Mutating a minibinder against the toxin Doc

The target is the toxin Doc from Streptomyces: MDLHIDIRWLLDRQEELLGKDLGVRDYSGLVAAVARHRVNTPQLDMGTPDAYWRAAALLEQLVLLRPLPARNAYFAYGVAVAYIRASGEEIDDSFELWRDLITDIRALRLTVYDIADRMRSWSSNG

The starting minibinder is: MLKEIARRFVNDEIDGEEFGEALKREAGISLTRFDVAEIQLTKIDLDLTPEEKVDVIAEIVRRN

The predicted pose of the binder on its target:
Amino acid sequence: MDLHIDIRWLLDRQEELLGKDLGVRDYSGLVAAVARHRVNTPQLDMGTPDAYWRAAALLEQLVLLRPLPARNAYFAYGVAVAYIRASGEEIDDSFELWRDLITDIRALRLTVYDIADRMRSWSSNG
Amino acid sequence: MLKEIARRFVNDEIDGEEFGEALKREAGISLTRFDVAEIQLTKIDLDLTPEEKVDVIAEIVRRN
């Protein structure tokens, strides 16, 4: 299933993860995350991106743009996990993996494709 | 004294394993893995002061 979310979905996750009294510092960061994740053909003649690519787009934009006044890393983590699971896929939610991933995103070491590949690699415990 | 344990963690006086052990020993608290993730990702936050981090982490622990 190709799940597309909107700003309301993100605000609902904010309330679930952080409680109801946090505002938004910069709505444009939420708009950017929504727009990025909705891309259906990031390259010409490619198939539809999977849930991991779309979660990577959300994670990257939220981590880098920091649309909330604080706690953007935890928010971005919770959003990415929730998106993948809402798409019917599995994801390892161990904090060490997500902390390391977020740190590498902040250092500008990873493309959205690299982020998605890393998340997919965490399921290889079989 | 949850805030004091949290302050030690935020200031790198103890690591995450030592933090969990201190909570068990001094307060009888065992954190869920989800609470641990929230605490650890709060520690690396770019927008909170160290004192604000202490307050957030103490509240997470107190909810147990």

All structures and effects on binding described here are computed, not measured.

Round 1. Binder Q40 rests against target F95, L46 against target R66 and R106, and V56 against target R71. What does Q40F/L46D/V56L do?

Prediction: It is expected to reduce affinity sharply. No reliable binding arrangement emerges, so contacts cannot show which mutation is responsible. The starting design remains the baseline.

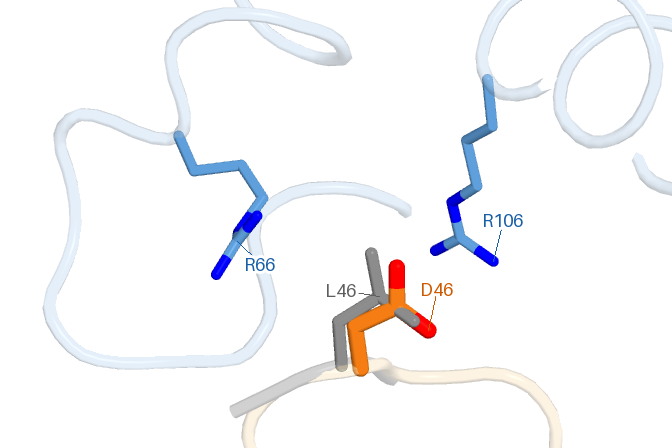
L46D near target R66 and R106, with the old side chain gray, the new one orange and target residues blue. Only one of the repeated predictions is pictured each time, with dashes for its possible hydrogen bonds; some don't hold up in repeat predictions, and the text doesn't count them.

Round 2. Binder I44 makes a backbone hydrogen bond to target R106, while D45, next to L46 in a binder loop, bonds to the backbone of target R71. How does I44V/D45V/L46F fare?

Prediction: The modelled interface deteriorates greatly, and the binder's placement becomes uncertain. Valine cannot supply aspartate's side-chain hydrogen bond, which may be part of the cost.

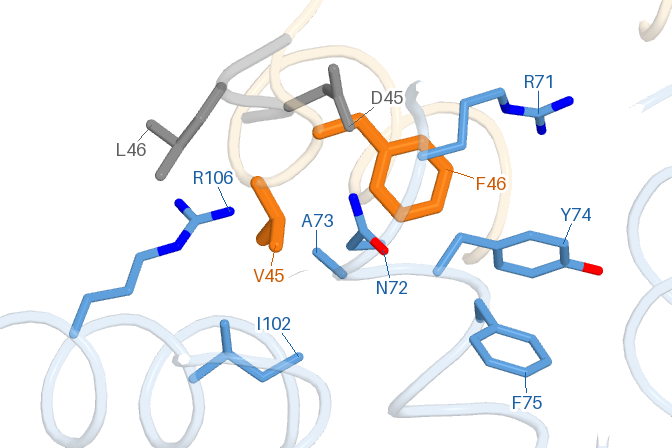
L46F and D45V overlaid on the baseline pose, near target R71, A73 and R106.

Round 3. On the binder's third helix, F34 touches target Y74, and L41 touches target Y74, Y77 and R99. What follows from F34N/L41R?

Prediction: The pair is expected to reduce affinity severely, and no convincing complex forms. Both mutations replace hydrophobic side chains with polar ones, probably a poor match for the target's aromatic rings.

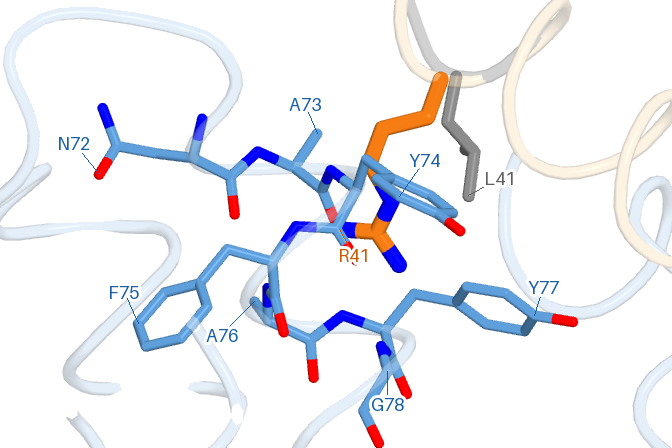
L41R overlaid on the baseline pose, beside target A73, Y74 and Y77.

Round 4. Binder D47 forms salt bridges with target R25 and R66, hydrogen-bonds to N72 and touches P69 and A70. Binder L48 lies against target A70 and R71, and binder T42 only grazes that arginine. What is the effect of T42S/D47N/L48V?

Prediction: The modelled interface deteriorates badly, leaving no dependable pose. Although the mutations look conservative, asparagine lacks the charge that pairs with the arginines and valine has less reach than leucine. Either could matter.

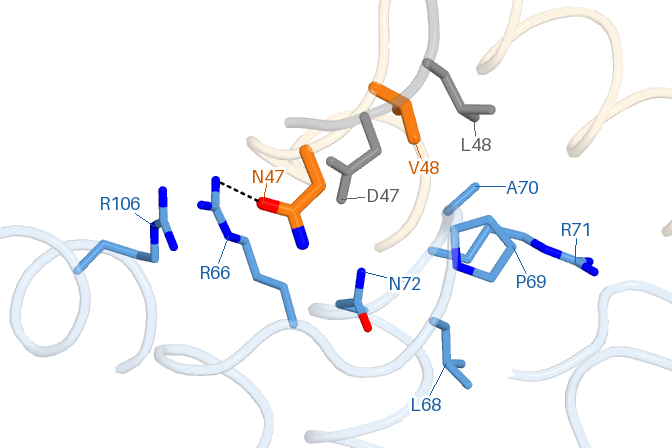
D47N and L48V with target R66, A70, R71 and N72.

Round 5. Binder R33 has a salt bridge to target D93 and a hydrogen bond to target S94. How does R33P compare?

Prediction: This mutation is expected to reduce affinity. Proline makes no lasting target contact, and binder L48 loses touch with target R71. The missing polar bonds are a likely cause, and proline may also disturb the third helix.

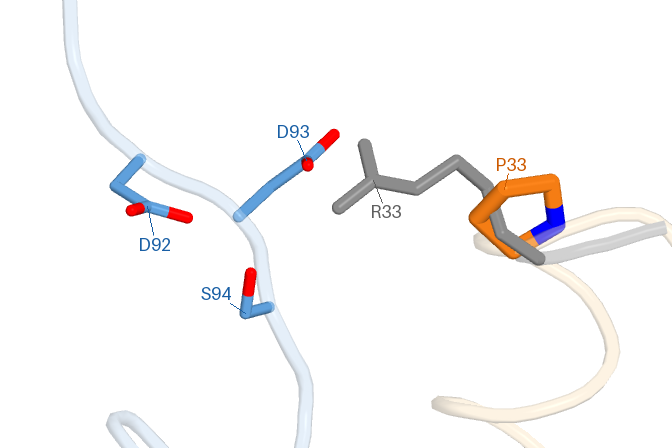
R33P beside target D92, D93 and S94.

Round 6. Binder L41 meets target Y74, Y77 and R99, L46 meets target R66 and R106, and L48 meets target A70 and R71. What happens with L41F/L46F/L48F?

Prediction: The modelled interface deteriorates greatly. Binder F41 contacts target A73, Y74, Y77, F95 and I102, F46 trades target R66 for A73, and F48 keeps the leucine's partners. Hydrogen bonds from binder R33 and I44 disappear. The added rings may together be too bulky for the original fit.

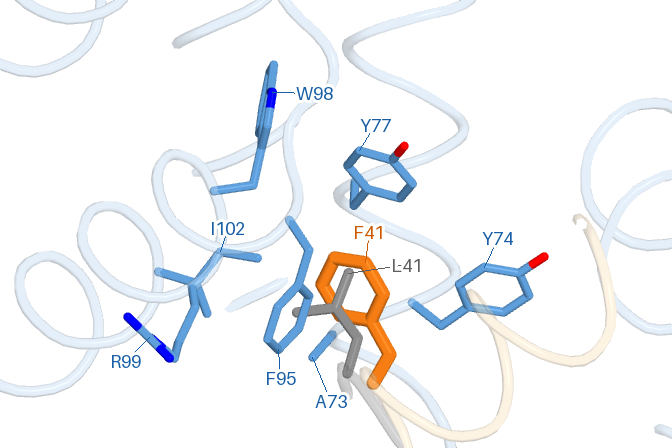
L41F among target A73, Y74, Y77, F95 and I102.

Round 7. In the binder loop, D45 bonds to the backbone of target R71, L46 touches target R66 and R106, and L48 touches target A70 and R71. Where does D45N/L46F/L48V lead?

Prediction: It is expected to reduce affinity steeply, with no trustworthy placement of the binder. L46F recurs from rounds 2 and 6, which makes it a suspect, but it is never tested alone.

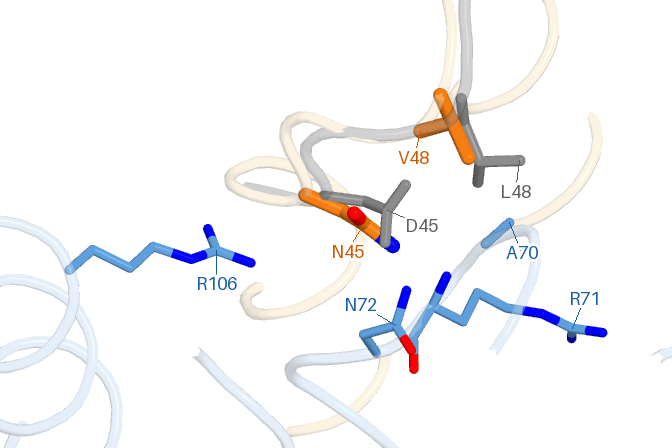
D45N and L48V near target A70, R71 and R106.

Round 8. The baseline still has L41 against target Y74, Y77 and R99, and L46 against target R66 and R106. Binder P50 has no regular partner. What does L41F/L46E/P50A do?

Prediction: The modelled interface improves, and this becomes the baseline. Binder F41 keeps the leucine's partners and adds target A73, F95, W98 and I102, while E46 forms a salt bridge with target R106. Fuller packing and matched charges plausibly outweigh losses such as the salt bridge from binder D47 to target R25. Since L41F also appears in round 6, its companions seem to matter.

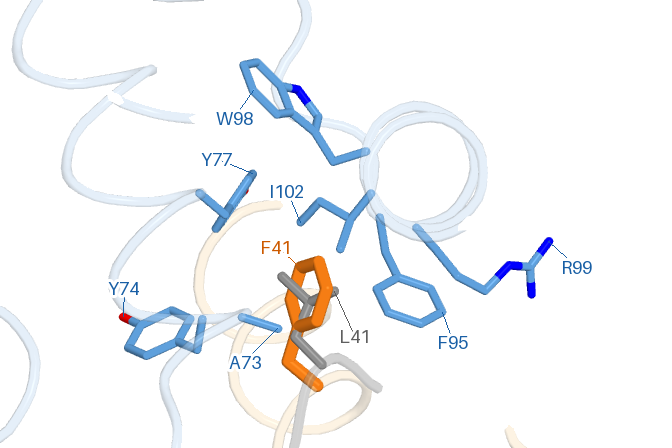
L41F surrounded by target Y74, Y77, F95, W98 and I102.

Round 9. Binder E38 pairs with the charge of target R71, and both leans on and hydrogen-bonds to target Y74. How does E38L fare?

Prediction: Expected affinity is about unchanged, and the baseline keeps E38. Leucine lies against target Y74 and Y77, so hydrophobic contact may compensate for the lost polar bonds.

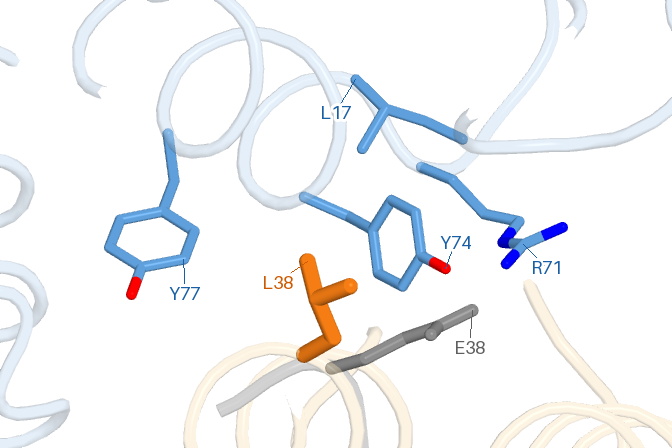
E38L with target L17, R71, Y74 and Y77.

Round 10. Binder F41 sits in the pocket around target Y74, Y77 and F95, and D45 touches target R71 and bonds to its backbone. What comes of F41Y/D45Q?

Prediction: Together they are expected to reduce affinity drastically, and the pose is unresolved. Burying tyrosine's hydroxyl may be costly, or the longer glutamine may miss the backbone bond.

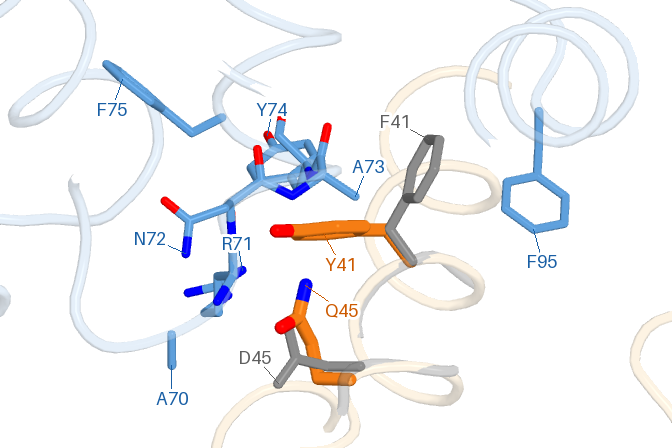
F41Y and D45Q overlaid on the baseline pose, near target R71, Y74 and F95.

Round 11. Binder A37 touches target Y77 and F95, E46 pairs with target R106, and D47 pairs with target R66 while touching A70. What is the effect of A37V/E46R/D47L?

Prediction: The modelled interface deteriorates severely. Binder V37 keeps alanine's partners, but R46 puts a positive charge beside target R106, and L47 retains only target A70. Losing the loop's salt bridges is the likeliest explanation.

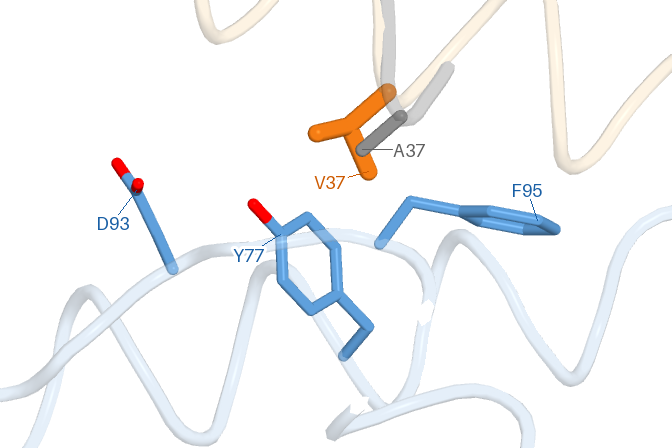
A37V beside target Y77, D93 and F95.

Round 12. Binder E38 and D45 both engage target R71, and E38 also meets target Y74. How does E38Y/D45Y compare?

Prediction: The pair is expected to reduce affinity greatly. Binder Y38 touches target L18, R71 and Y74, while Y45 reaches target A73, I102 and R106 and hydrogen-bonds to T103. However, binder E46 and D47 lose their salt bridges, suggesting that the new packing displaces the loop.

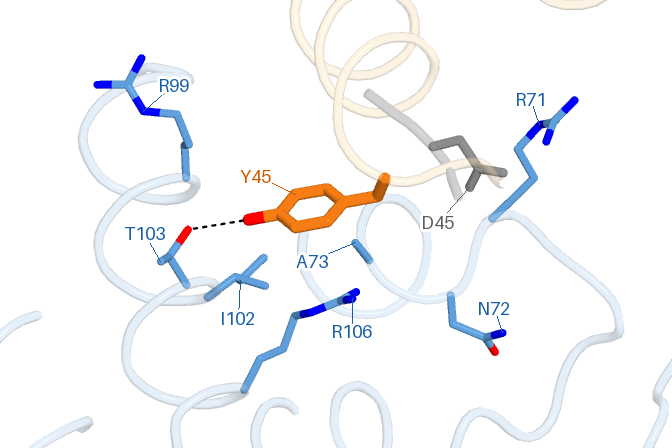
D45Y with target A73, I102, T103 and R106.

Round 13. Binder A37 offers only a methyl group to target Y77 and F95. What does A37I do?

Prediction: It is expected to enhance affinity, and I37 joins the baseline. Isoleucine contacts target Y77 and may cover that ring more fully. The contacts alone do not explain the gain, since position 37 no longer touches target F95 and binder R33 loses some interactions.

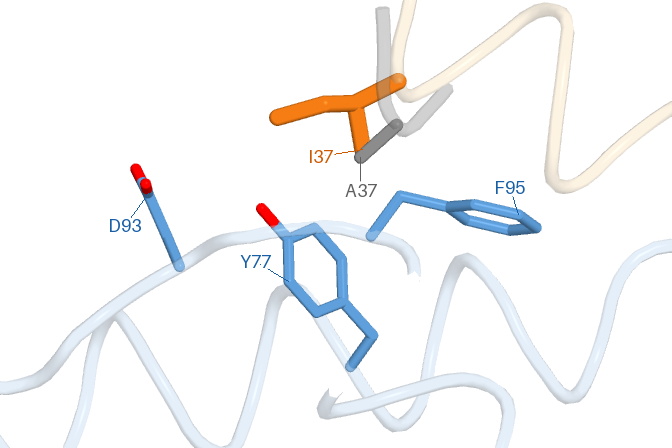
A37I near target Y77, D93 and F95.

Round 14. Binder I37 touches target Y77, E38 engages target R71 and Y74, and F41 contacts target A73, Y74, Y77, F95 and I102. What follows from I37L/E38I/F41V?

Prediction: The modelled interface deteriorates sharply, with no credible pose. Position 38 tolerates leucine in round 9, so suspicion falls more on valine underfilling the pocket, though the other mutations may contribute.

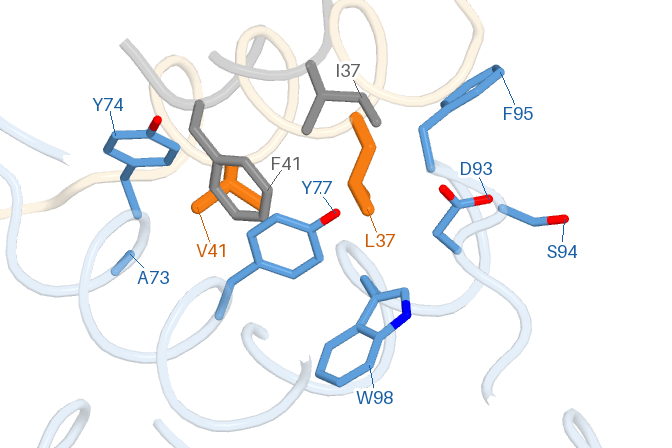
F41V and I37L with target Y74, Y77, F95 and W98.

Round 15. Binder Q40 and I44 both touch target F95, flanking binder F41 in its pocket. How does Q40Y/F41V/I44L fare?

Prediction: This set is expected to reduce affinity heavily, and the binder cannot be placed reliably. F41V is shared with round 14, which supports, without proving, a need for bulk at that position.

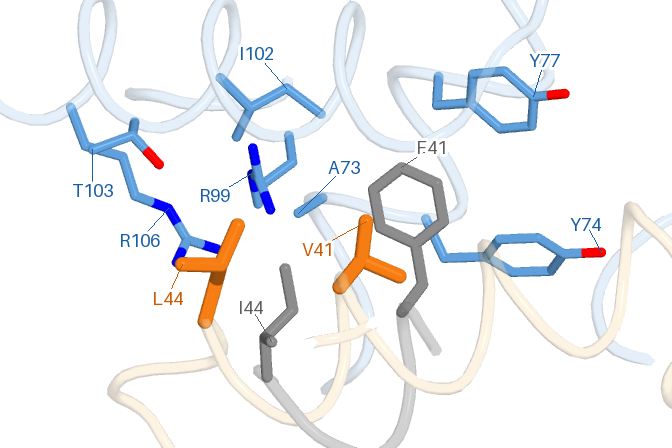
F41V and I44L near target Y74, Y77, I102 and R106.

Round 16. Binder V36, on the third helix, has no persistent target contact in the baseline. What happens with V36S?

Prediction: The modelled interface holds roughly level, and V36 stays. Serine finds no partner either, consistent with a position that contributes little.

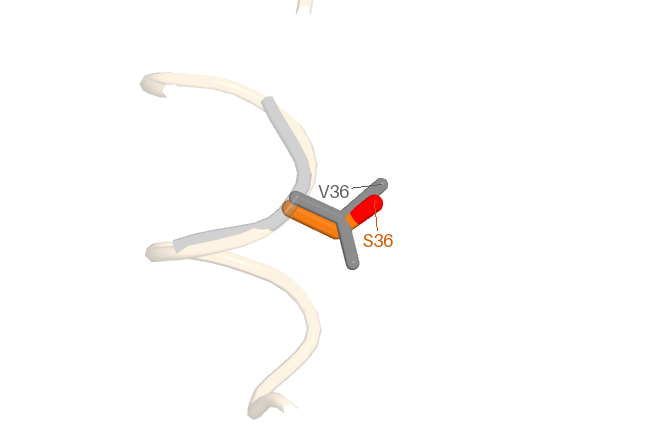
V36S, with no target residue close enough to be drawn.

Round 17. Binder D12 lies in a loop without a target partner, Q40 touches target F95, and E46 forms salt bridges with target R66 and R106. Where does D12G/Q40V/E46D lead?

Prediction: The modelled interface deteriorates greatly. Binder G12 makes no contact, V40 touches target F95 and R99, and D46 keeps a salt bridge only to target R106. Binder F41 and I44 lose target F95. The shorter acid may shift the fit, or valine and glycine may destabilize the fold.

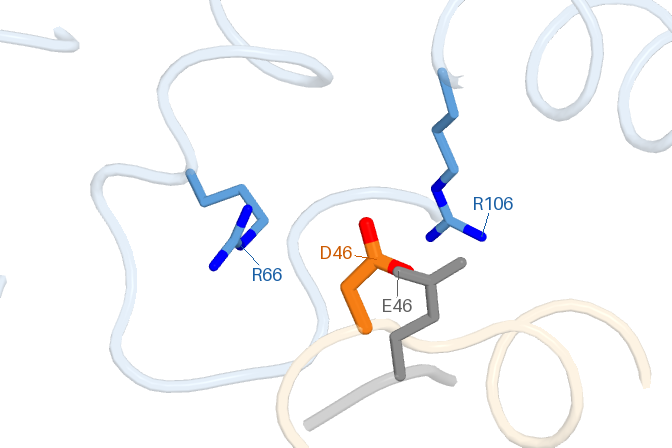
E46D beside target R66 and R106.

Round 18. Binder D35 has no consistent target contact, and V56, on the fourth helix, just brushes target R71. What does D35S/V56L do?

Prediction: The pair is expected to enhance affinity, and both mutations are kept. Binder S35 remains unengaged, while the longer L56 settles against target R71. That packing is a plausible cause, but it is not isolated, and V56L also appears in the unfavorable round 1.

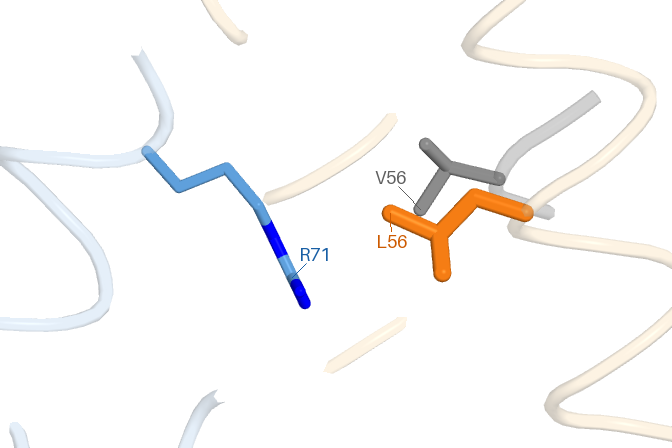
V56L next to target R71.

The best design overall carries D35S/A37I/L41F/L46E/P50A/V56L, which together are expected to enhance affinity greatly over the start, with a confidently modelled interface. Its sequence is: MLKEIARRFVNDEIDGEEFGEALKREAGISLTRFSVIEIQFTKIDEDLTAEEKVDLIAEIVRRN

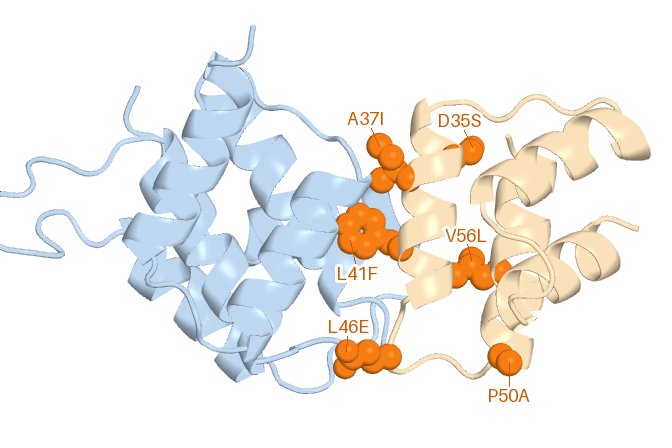
The final complex, with the target pale blue, the binder pale orange and side chains that differ from the start as orange spheres.

The predictions favor a binder that presents a hydrophobic helix face to Doc's aromatic residues. Phenylalanine at binder position 41 fits among target A73, Y74, Y77, F95 and I102, isoleucine at 37 covers target Y77, and binder Q40 and I44 border target F95. On the same helix, R33 pairs with target D93, position 38 accepts glutamate or leucine, and position 36 accepts valine or serine.

They also favor an acidic loop facing the target's arginines: binder D45 at the backbone of target R71, E46 at target R106 and D47 at target R66, with binder leucines 48 and 56 against target R71. They disfavor proline at 33. On the less certain evidence of combined mutations, they also argue against valine, arginine or tyrosine at 41, aromatic rings in the loop, and removing or reversing the loop's negative charges.